How can a protein grip a mostly helical surface that is crowded with carboxylates and offers only scattered nonpolar groups? Acidic side chains are costly to take out of water unless they receive new polar partners, so a binder has to balance burial against hydrogen bonding and charge. This was the problem posed to a nanobody (VHH) of 113 residues by a site on a DivIVA domain-containing protein from a Candidatus Moranbacteria bacterium.

Target sequence: MMTYDIDPNRSFEQNIFFEVKRRAHEQGVTDLNEYLDLVTEVIAEKLDDGVLTKHDDLTQLRSDLEHRFSELGDVTDEY

Starting nanobody: DVQLVESGGGLVQPGGSLRLSCAASESISSFNYMAWYRQGPGEQRELVAVIFSDGGIHYADSVKGRFTISRDNAKNMVYLLMSNLRPEDTAVYYCNRSARGPWGQGTQVTVSS

A model of the two together, with the target as the first chain:
Amino acid sequence: MMTYDIDPNRSFEQNIFFEVKRRAHEQGVTDLNEYLDLVTEVIAEKLDDGVLTKHDDLTQLRSDLEHRFSELGDVTDEY
Amino acid sequence: DVQLVESGGGLVQPGGSLRLSCAASESISSFNYMAWYRQGPGEQRELVAVIFSDGGIHYADSVKGRFTISRDNAKNMVYLLMSNLRPEDTAVYYCNRSARGPWGQGTQVTVSS
């Protein structure tokens, strides 16, 4: 069956990304490494909370969130 | 309850090296991650390095290229090798499997000329 509906992993990713974006804006983060600092902190918090576990694909999640760095500001691929 | 004991701190000159150790009372392979944190004078505790259960590693931007986190499952130890130390690395260093504590005594690292 083919579906375009919500993927549970995308739901976690979206929630984490929104939290990271909020913190990045509050802290004035403009650098990829600083952004990845925030990604790591939020992922660690979700692991602490039991929202994520070691059985989730943390490698893919970290990779997906890294690729979303360009969405923090008005940076686009058009240029 | 898991107990984590930090050691290996000391007084070192700028450019020097130290290796911090974190001894765990339980198997570290069961944790979701292990991390080093530090708290400098008058500062909030900040994340320094993380090693995740899948082997993924992250370093804070301020220490990237200078610090190395590792673990030894046979000894139930996590390490932080610190190289090219700077005065701004002066802090109490803590290890933990959670950002929420509880926190141990930590180990003091002082970098001064």
């Amino acid at each position: 069956m083919m579906t375009y509906d919500i993927d549970p992993n995308r739901s976690f990713e979206q929630n984490i990304f929104f939290e990271v974006k909020r913190r990045a804006h509050e802290q004035g983060v403009t650098d990829l490494n600083e952004y990845l600092d925030l990604v790591t902190e939020v992922i660690a918090e979700k692991l602490d909370d039991g929202v994520l576990t070691k059985h989730d694909d943390l490698t893919q999640l970290r990779s997906d969130l890294e690729h979303r760095f360009s969405e923090l500001g008005d940076v686009t691929d058009e240029y | 309850d898991v107990q984590l004991v930090e050691s290996g701190g000391g007084l070192v000159q700028p450019g020097g090296s130290l290796r911090l150790s974190c001894a765990a009372s339980e198997s570290i392979s069961s944790f979701n991650y292990m991390a080093w944190y530090r708290q400098g004078p008058g500062e909030q505790r900040e994340l320094v390095a993380v090693i995740f259960s899948d082997g993924g590693i992250h370093y804070a931007d301020s220490v990237k290229g200078r610090f190395t986190i590792s673990r030894d499952n046979a000894k139930n130890m996590v390490y932080l090798l610190m190289s090219n130390l700077r005065p701004e690395d002066t802090a109490v260093y803590y290890c933990n499997r959670s950002a929420r504590g509880p926190w141990g005594q930590g180990t003091q690292v002082t970098v001064s000329s």

The structures and binding outcomes described here were all computed, with no experimental affinity measurements behind them. Residues are numbered sequentially along each chain, rather than by an antibody convention. Each variant was built from and compared with the reference, meaning the best design up to that point.

In the starting model, binder Y33 in CDR1 lay against target A44, L47 and D48 and hydrogen-bonded to D48. In CDR2, F52 rested on target T40, I43, L47 and R62, while H58 covered target L36, D37 and T40. Salt bridges joined binder D54 to target R62 and binder R100 to target D49.

Following the mutation of F to L at position 31, the complex showed impaired predicted binding. Neither side chain made a lasting contact with the target from this CDR1 position, so the contacts did not explain the loss. The ring may have helped to shape its own loop, and F31 stayed.

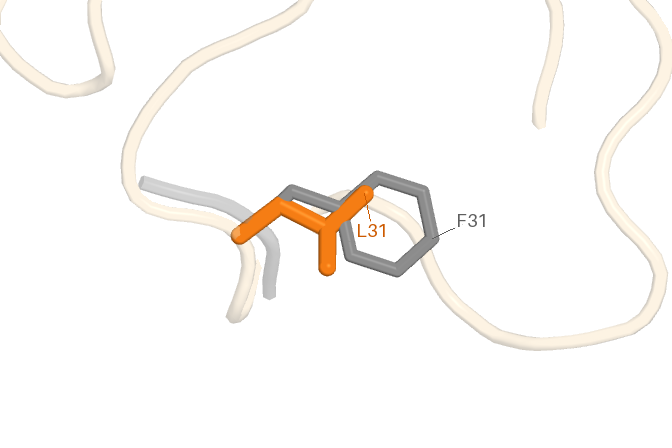
F to L at position 31, with the old side chain in gray and the new one in orange; target residues, blue in close-ups, were too distant to be drawn here. The close-ups each come from a single predicted structure, whose polar contacts are dashed; the description keeps to bonds found in a majority of the models.

I to T at position 57, A to P at position 99 and R to N at position 100 together gave what was predicted to be a far poorer binder than the reference. In CDR3, the backbone of A99 had hydrogen-bonded to target D48 and R100 had paired with target D49, whereas I57 in CDR2 had no stable partner. The variant could not be placed reliably on the target. Proline constrains the backbone and asparagine carries no charge, so either might have hurt, but their effects were not separable.

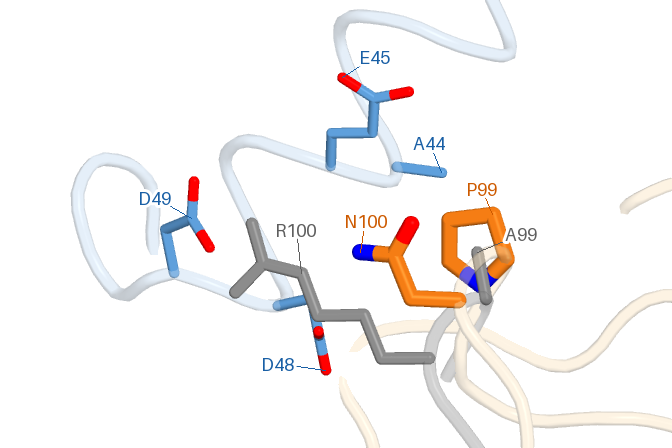
R to N at position 100 and A to P at position 99, beside target A44, E45, D48 and D49.

All told, the variant with D to N at position 54, G to T at position 56 and R to H at position 100 was predicted to bind far more weakly. Binder D54 had hydrogen-bonded to target T59 and paired with R62, which G56 only grazed, and binder R100 had paired with target D49. No dependable complex emerged afterwards. Losing the charges behind these salt bridges was a plausible cause, although replacing a flexible glycine could also have strained CDR2.

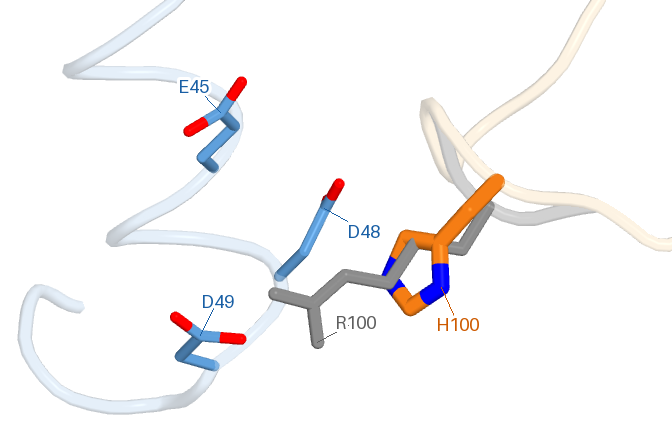
R to H at position 100 near target E45, D48 and D49, with the variant laid onto the earlier design's pose.

Judged against the reference, Y to H at position 33 conferred diminished predicted binding. The nanobody adopted a different pose, in which H33 hydrogen-bonded to target N33 and leaned on L36, away from the tyrosine's seat on A44, L47 and D48. Histidine is aromatic and polar but shorter, and perhaps could not cover that patch while reaching D48.

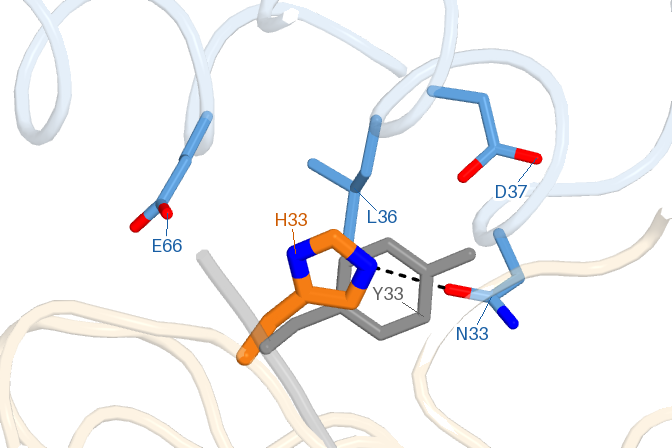
Y to H at position 33 with target N33, L36, D37 and E66, the old binder laid onto the new pose.

In the predictions, F to I at position 52, G to Q at position 56 and A to L at position 99 appeared to compromise binding severely. The F52 ring had spanned target T40, I43, L47 and R62, with binder G56 at the edge of R62 and A99 bonded to target D48. The variant had no convincing binding geometry. Loss of the ring was a reasonable suspect, though no single mutation could be blamed.

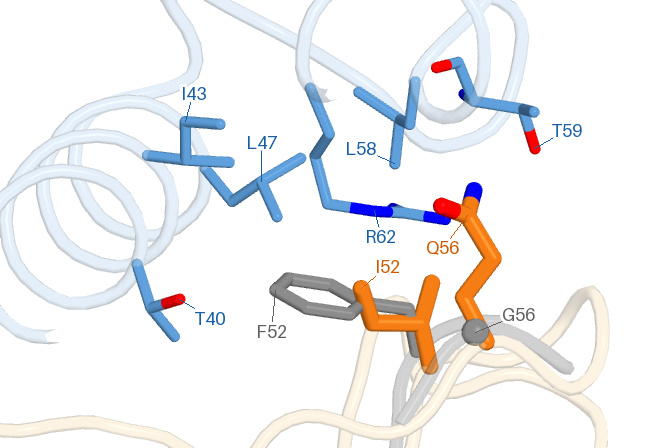
F to I at position 52 and G to Q at position 56 near target T40, I43, L47, L58, T59 and R62, with the variant laid onto the earlier design's pose.

Following Y to I at position 33, the modelled complex showed greatly impaired binding, and its arrangement became uncertain. Isoleucine is hydrophobic, but it branches close to the backbone and has no hydroxyl. It probably could replace neither the flat face against target A44 and L47 nor the hydrogen bond to D48.

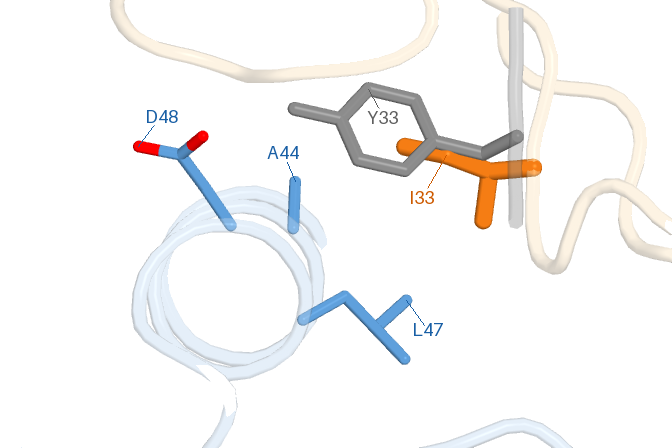
Y to I at position 33, with target A44, L47 and D48.

Y to L at position 33 made what was computed to be a much poorer binder than the reference. Again no trustworthy pose replaced the tyrosine's contacts with target A44, L47 and D48. Moving the branch point outward did not help, which suggested that the trouble lay in what both aliphatic side chains lacked: a ring, length and a polar tip.

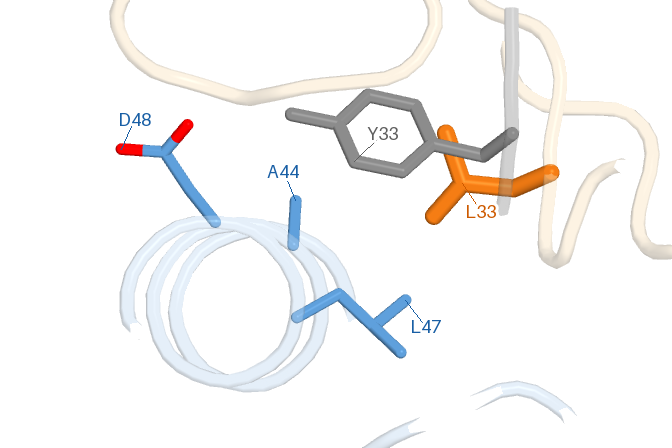
Y to L at position 33, with target A44, L47 and D48.

Overall, the variant with F to Y at position 52 was expected to bind the target much more weakly. It kept the ring and added only a hydroxyl, yet it found no well-defined position. Phenylalanine had sat among target T40, I43, L47 and R62, where an extra oxygen may have lacked either room or a hydrogen-bond partner. The starting design remained the reference.

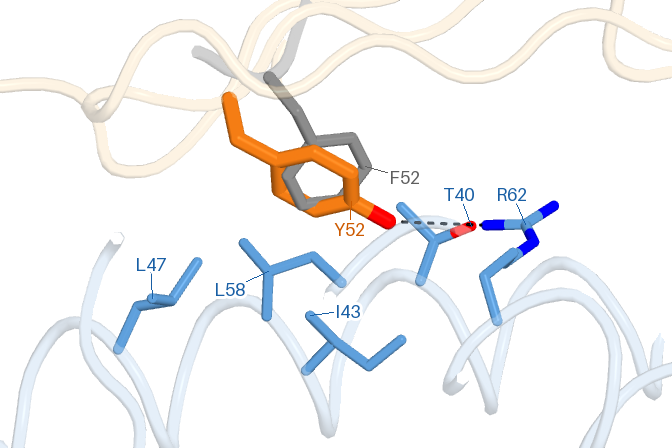
F to Y at position 52, among target T40, I43, L47, L58 and R62.

Set against the reference, A to I at position 99 conferred improved predicted binding. The backbone hydrogen bond to target D48 survived, and the larger side chain now packed against A44 and E45. Even glutamate has methylene groups that a hydrocarbon can cover, so added burial was a likely source of the gain. Elsewhere, binder D61 lost both an unfavorable approach to target D31 and a backbone hydrogen bond to D37. This variant became the reference.

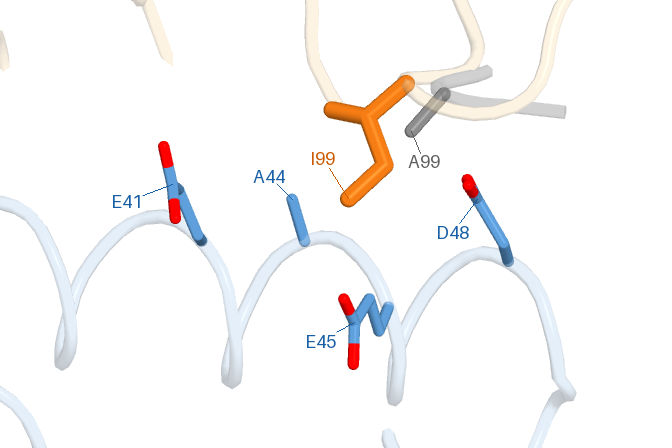
A to I at position 99, with target E41, A44, E45 and D48.

By the computation, N to V at position 32, F to Q at position 52 and I to Y at position 99 appeared to damage binding badly. Binder N32 had touched target L47 and hydrogen-bonded to the backbone of K54, F52 had covered the patch around target I43, and I99 had lain on target A44 and E45. With every CDR altered and no reliable complex to inspect, the loss could not be assigned to one mutation.

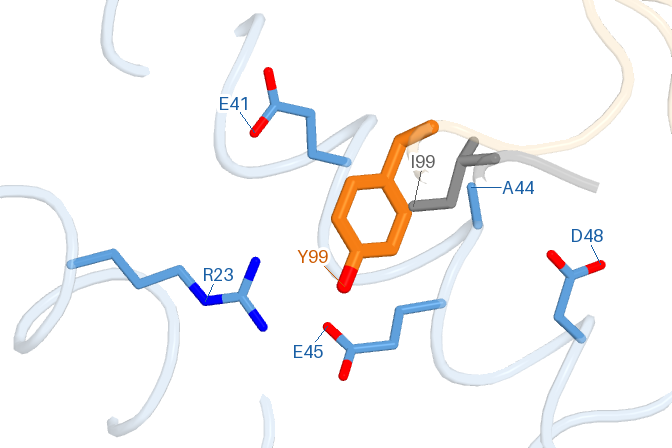
I to Y at position 99, with target R23, E41, A44, E45 and D48.

After I to P at position 99, predicted binding was severely impaired and the nanobody had no settled placement. Isoleucine had supplied packing against target A44 and E45 as well as a backbone hydrogen bond to D48. Proline reaches less far, lacks an amide hydrogen and restricts the chain, so it may have undermined both roles. I99 was retained.

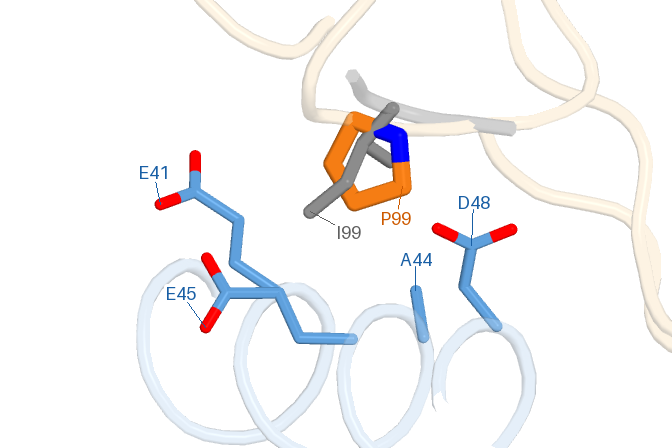
I to P at position 99, with target E41, A44, E45 and D48.

V to M at position 50 gave a binder predicted to be better than the reference. Valine at this CDR2 position had reached only target T40, whereas the longer, flexible methionine lay across T40 and A44. The framework also joined in, with binder Y37 hydrogen-bonding to target E41 and binder L47 meeting target T40. Methionine plausibly filled space above these small target residues, and it was carried forward along with I99.

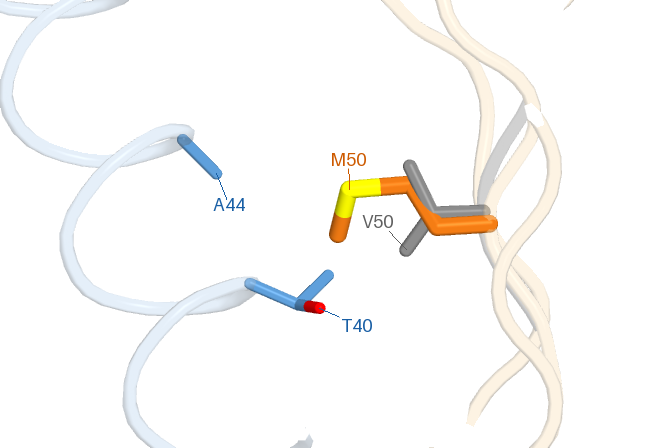
V to M at position 50, with target T40 and A44.

On the whole, the variant with F to T at position 52 was modelled as binding far more weakly, and no credible pose remained. Threonine is small and partly polar, and it probably could not bridge target T40, I43, L47 and R62. Taken with the tyrosine result, this pointed to a site sensitive to both size and polarity.

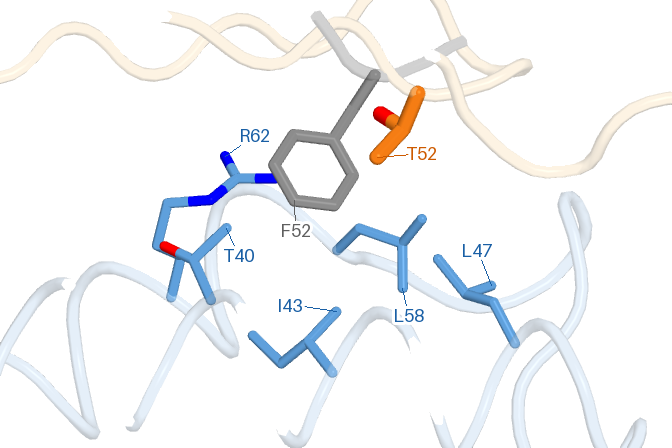
F to T at position 52, among target T40, I43, L47, L58 and R62.

Compared with the reference, Y to Q at position 33 conferred sharply diminished predicted binding and left the interface unresolved. Glutamine could in principle donate a hydrogen bond to target D48, but it has no aromatic face for A44 and L47. Since histidine, isoleucine and leucine had also fallen short, the position seemed to need tyrosine's particular combination of reach, ring and hydroxyl.

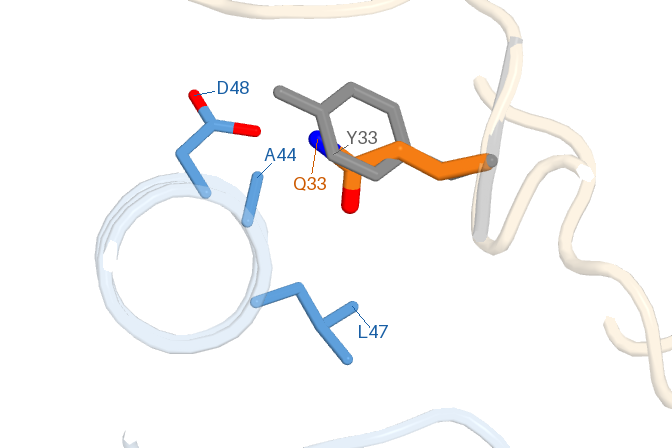
Y to Q at position 33 near target A44, L47 and D48, with the variant laid onto the earlier design's pose.

In the predictions, I to D at position 57 appeared to be neutral. Isoleucine had only brushed target R62, and the aspartate residue engaged it through a backbone hydrogen bond, without a salt bridge. Hydrogen bonds seen in the starting model also returned, from binder N32 to the target K54 backbone and from binder H58 to target T40. Such bonds replace bonds to water, which may be why they brought no net gain. The reference was unchanged.

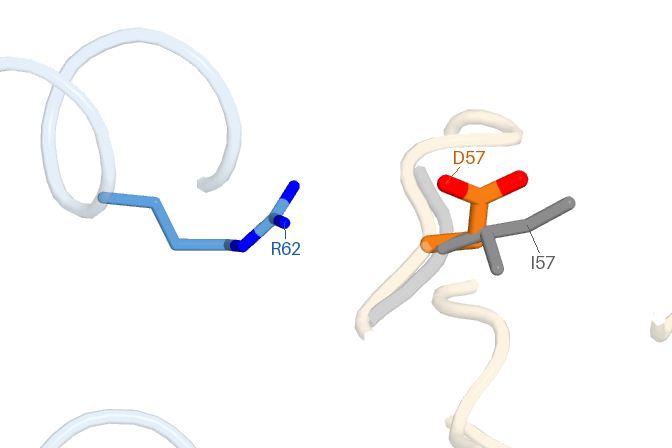
I to D at position 57, beside target R62.

Following N to Y at position 32, computed binding was greatly impaired. In the reference, this CDR1 asparagine had nestled against target L47, while the variant could not be positioned with any certainty. A much bulkier side chain may have crowded the interface beside binder Y33, though no dependable structure was available to confirm this.

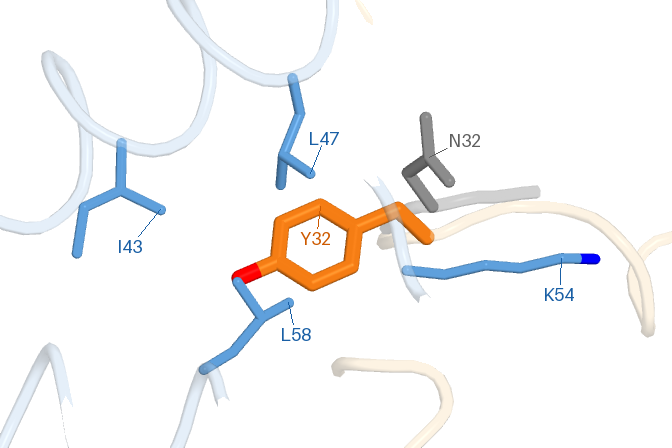
N to Y at position 32 near target I43, L47, K54 and L58, with the variant laid onto the earlier design's pose.

S to F at position 53, I to D at position 57 and Y to G at position 59, all in CDR2, produced a binder predicted to be better than the reference. Serine had scarcely reached target K54 and L58, whereas phenylalanine packed against T53, K54 and L58. Binder D57 again made its backbone hydrogen bond to target R62, and position 59 only skimmed target D37 before and after. Binder S29 and S30 gained backbone hydrogen bonds to target K54, but binder I99 lost its bond to target D48, and binder D61 again approached the like charge of target D31.

The new aromatic packing was an attractive explanation, particularly as D57 alone had been neutral. However, F53 was never tested apart from G59, so the credit belonged to the combination, and all three mutations were kept.

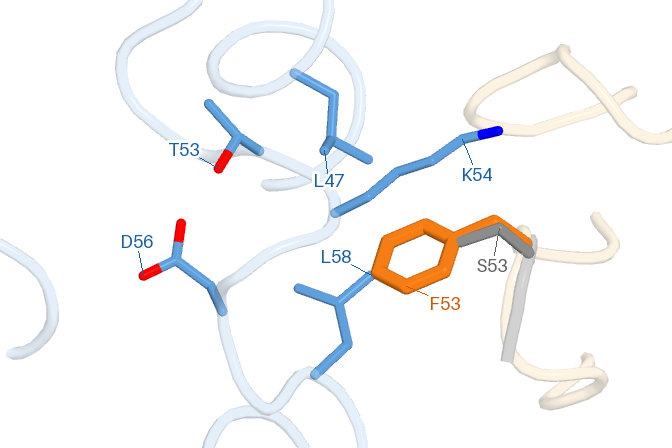
S to F at position 53, with target L47, T53, K54, D56 and L58.

That variant was the best design overall. It carried M50, F53, D57, G59 and I99, its modelled interface was a confident one, and it was predicted to bind far better than the starting nanobody.

Final sequence: DVQLVESGGGLVQPGGSLRLSCAASESISSFNYMAWYRQGPGEQRELVAMIFFDGGDHGADSVKGRFTISRDNAKNMVYLLMSNLRPEDTAVYYCNRSIRGPWGQGTQVTVSS

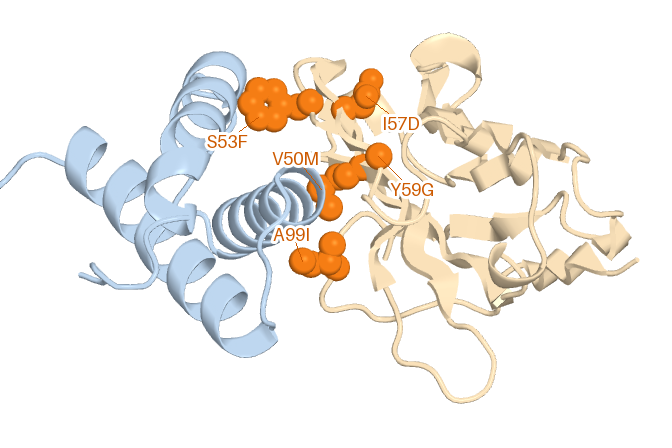
The whole final complex, with the target in pale blue, the binder in pale orange and the side chains that differ from the start as orange spheres.

For this target, the predictions favored an aromatic core of tyrosine at binder position 33, covering target A44 and L47 while bonding to D48, and phenylalanine at position 52, against T40, I43, L47 and R62. Around that core they favored fuller nonpolar packing, with methionine at position 50 over target T40 and A44 and isoleucine at position 99 along E41, A44 and E45. Phenylalanine at position 53, against target T53, K54 and L58, was favored as part of a combination. Polar partners completed the final model: binder Y37, H58, S98 and R100 met target E41, D37, D48 and D49 respectively, and binder D54 bonded to target T59, though their individual worth was not isolated.

The predictions disfavored every replacement tried for binder Y33 or F52, even an added hydroxyl on the latter, as well as tyrosine at position 32, proline at position 99 and the combinations that removed R100. Acidic as the site was, what they favored was keeping the aromatic core and its polar surroundings while extending close nonpolar contact outward from it.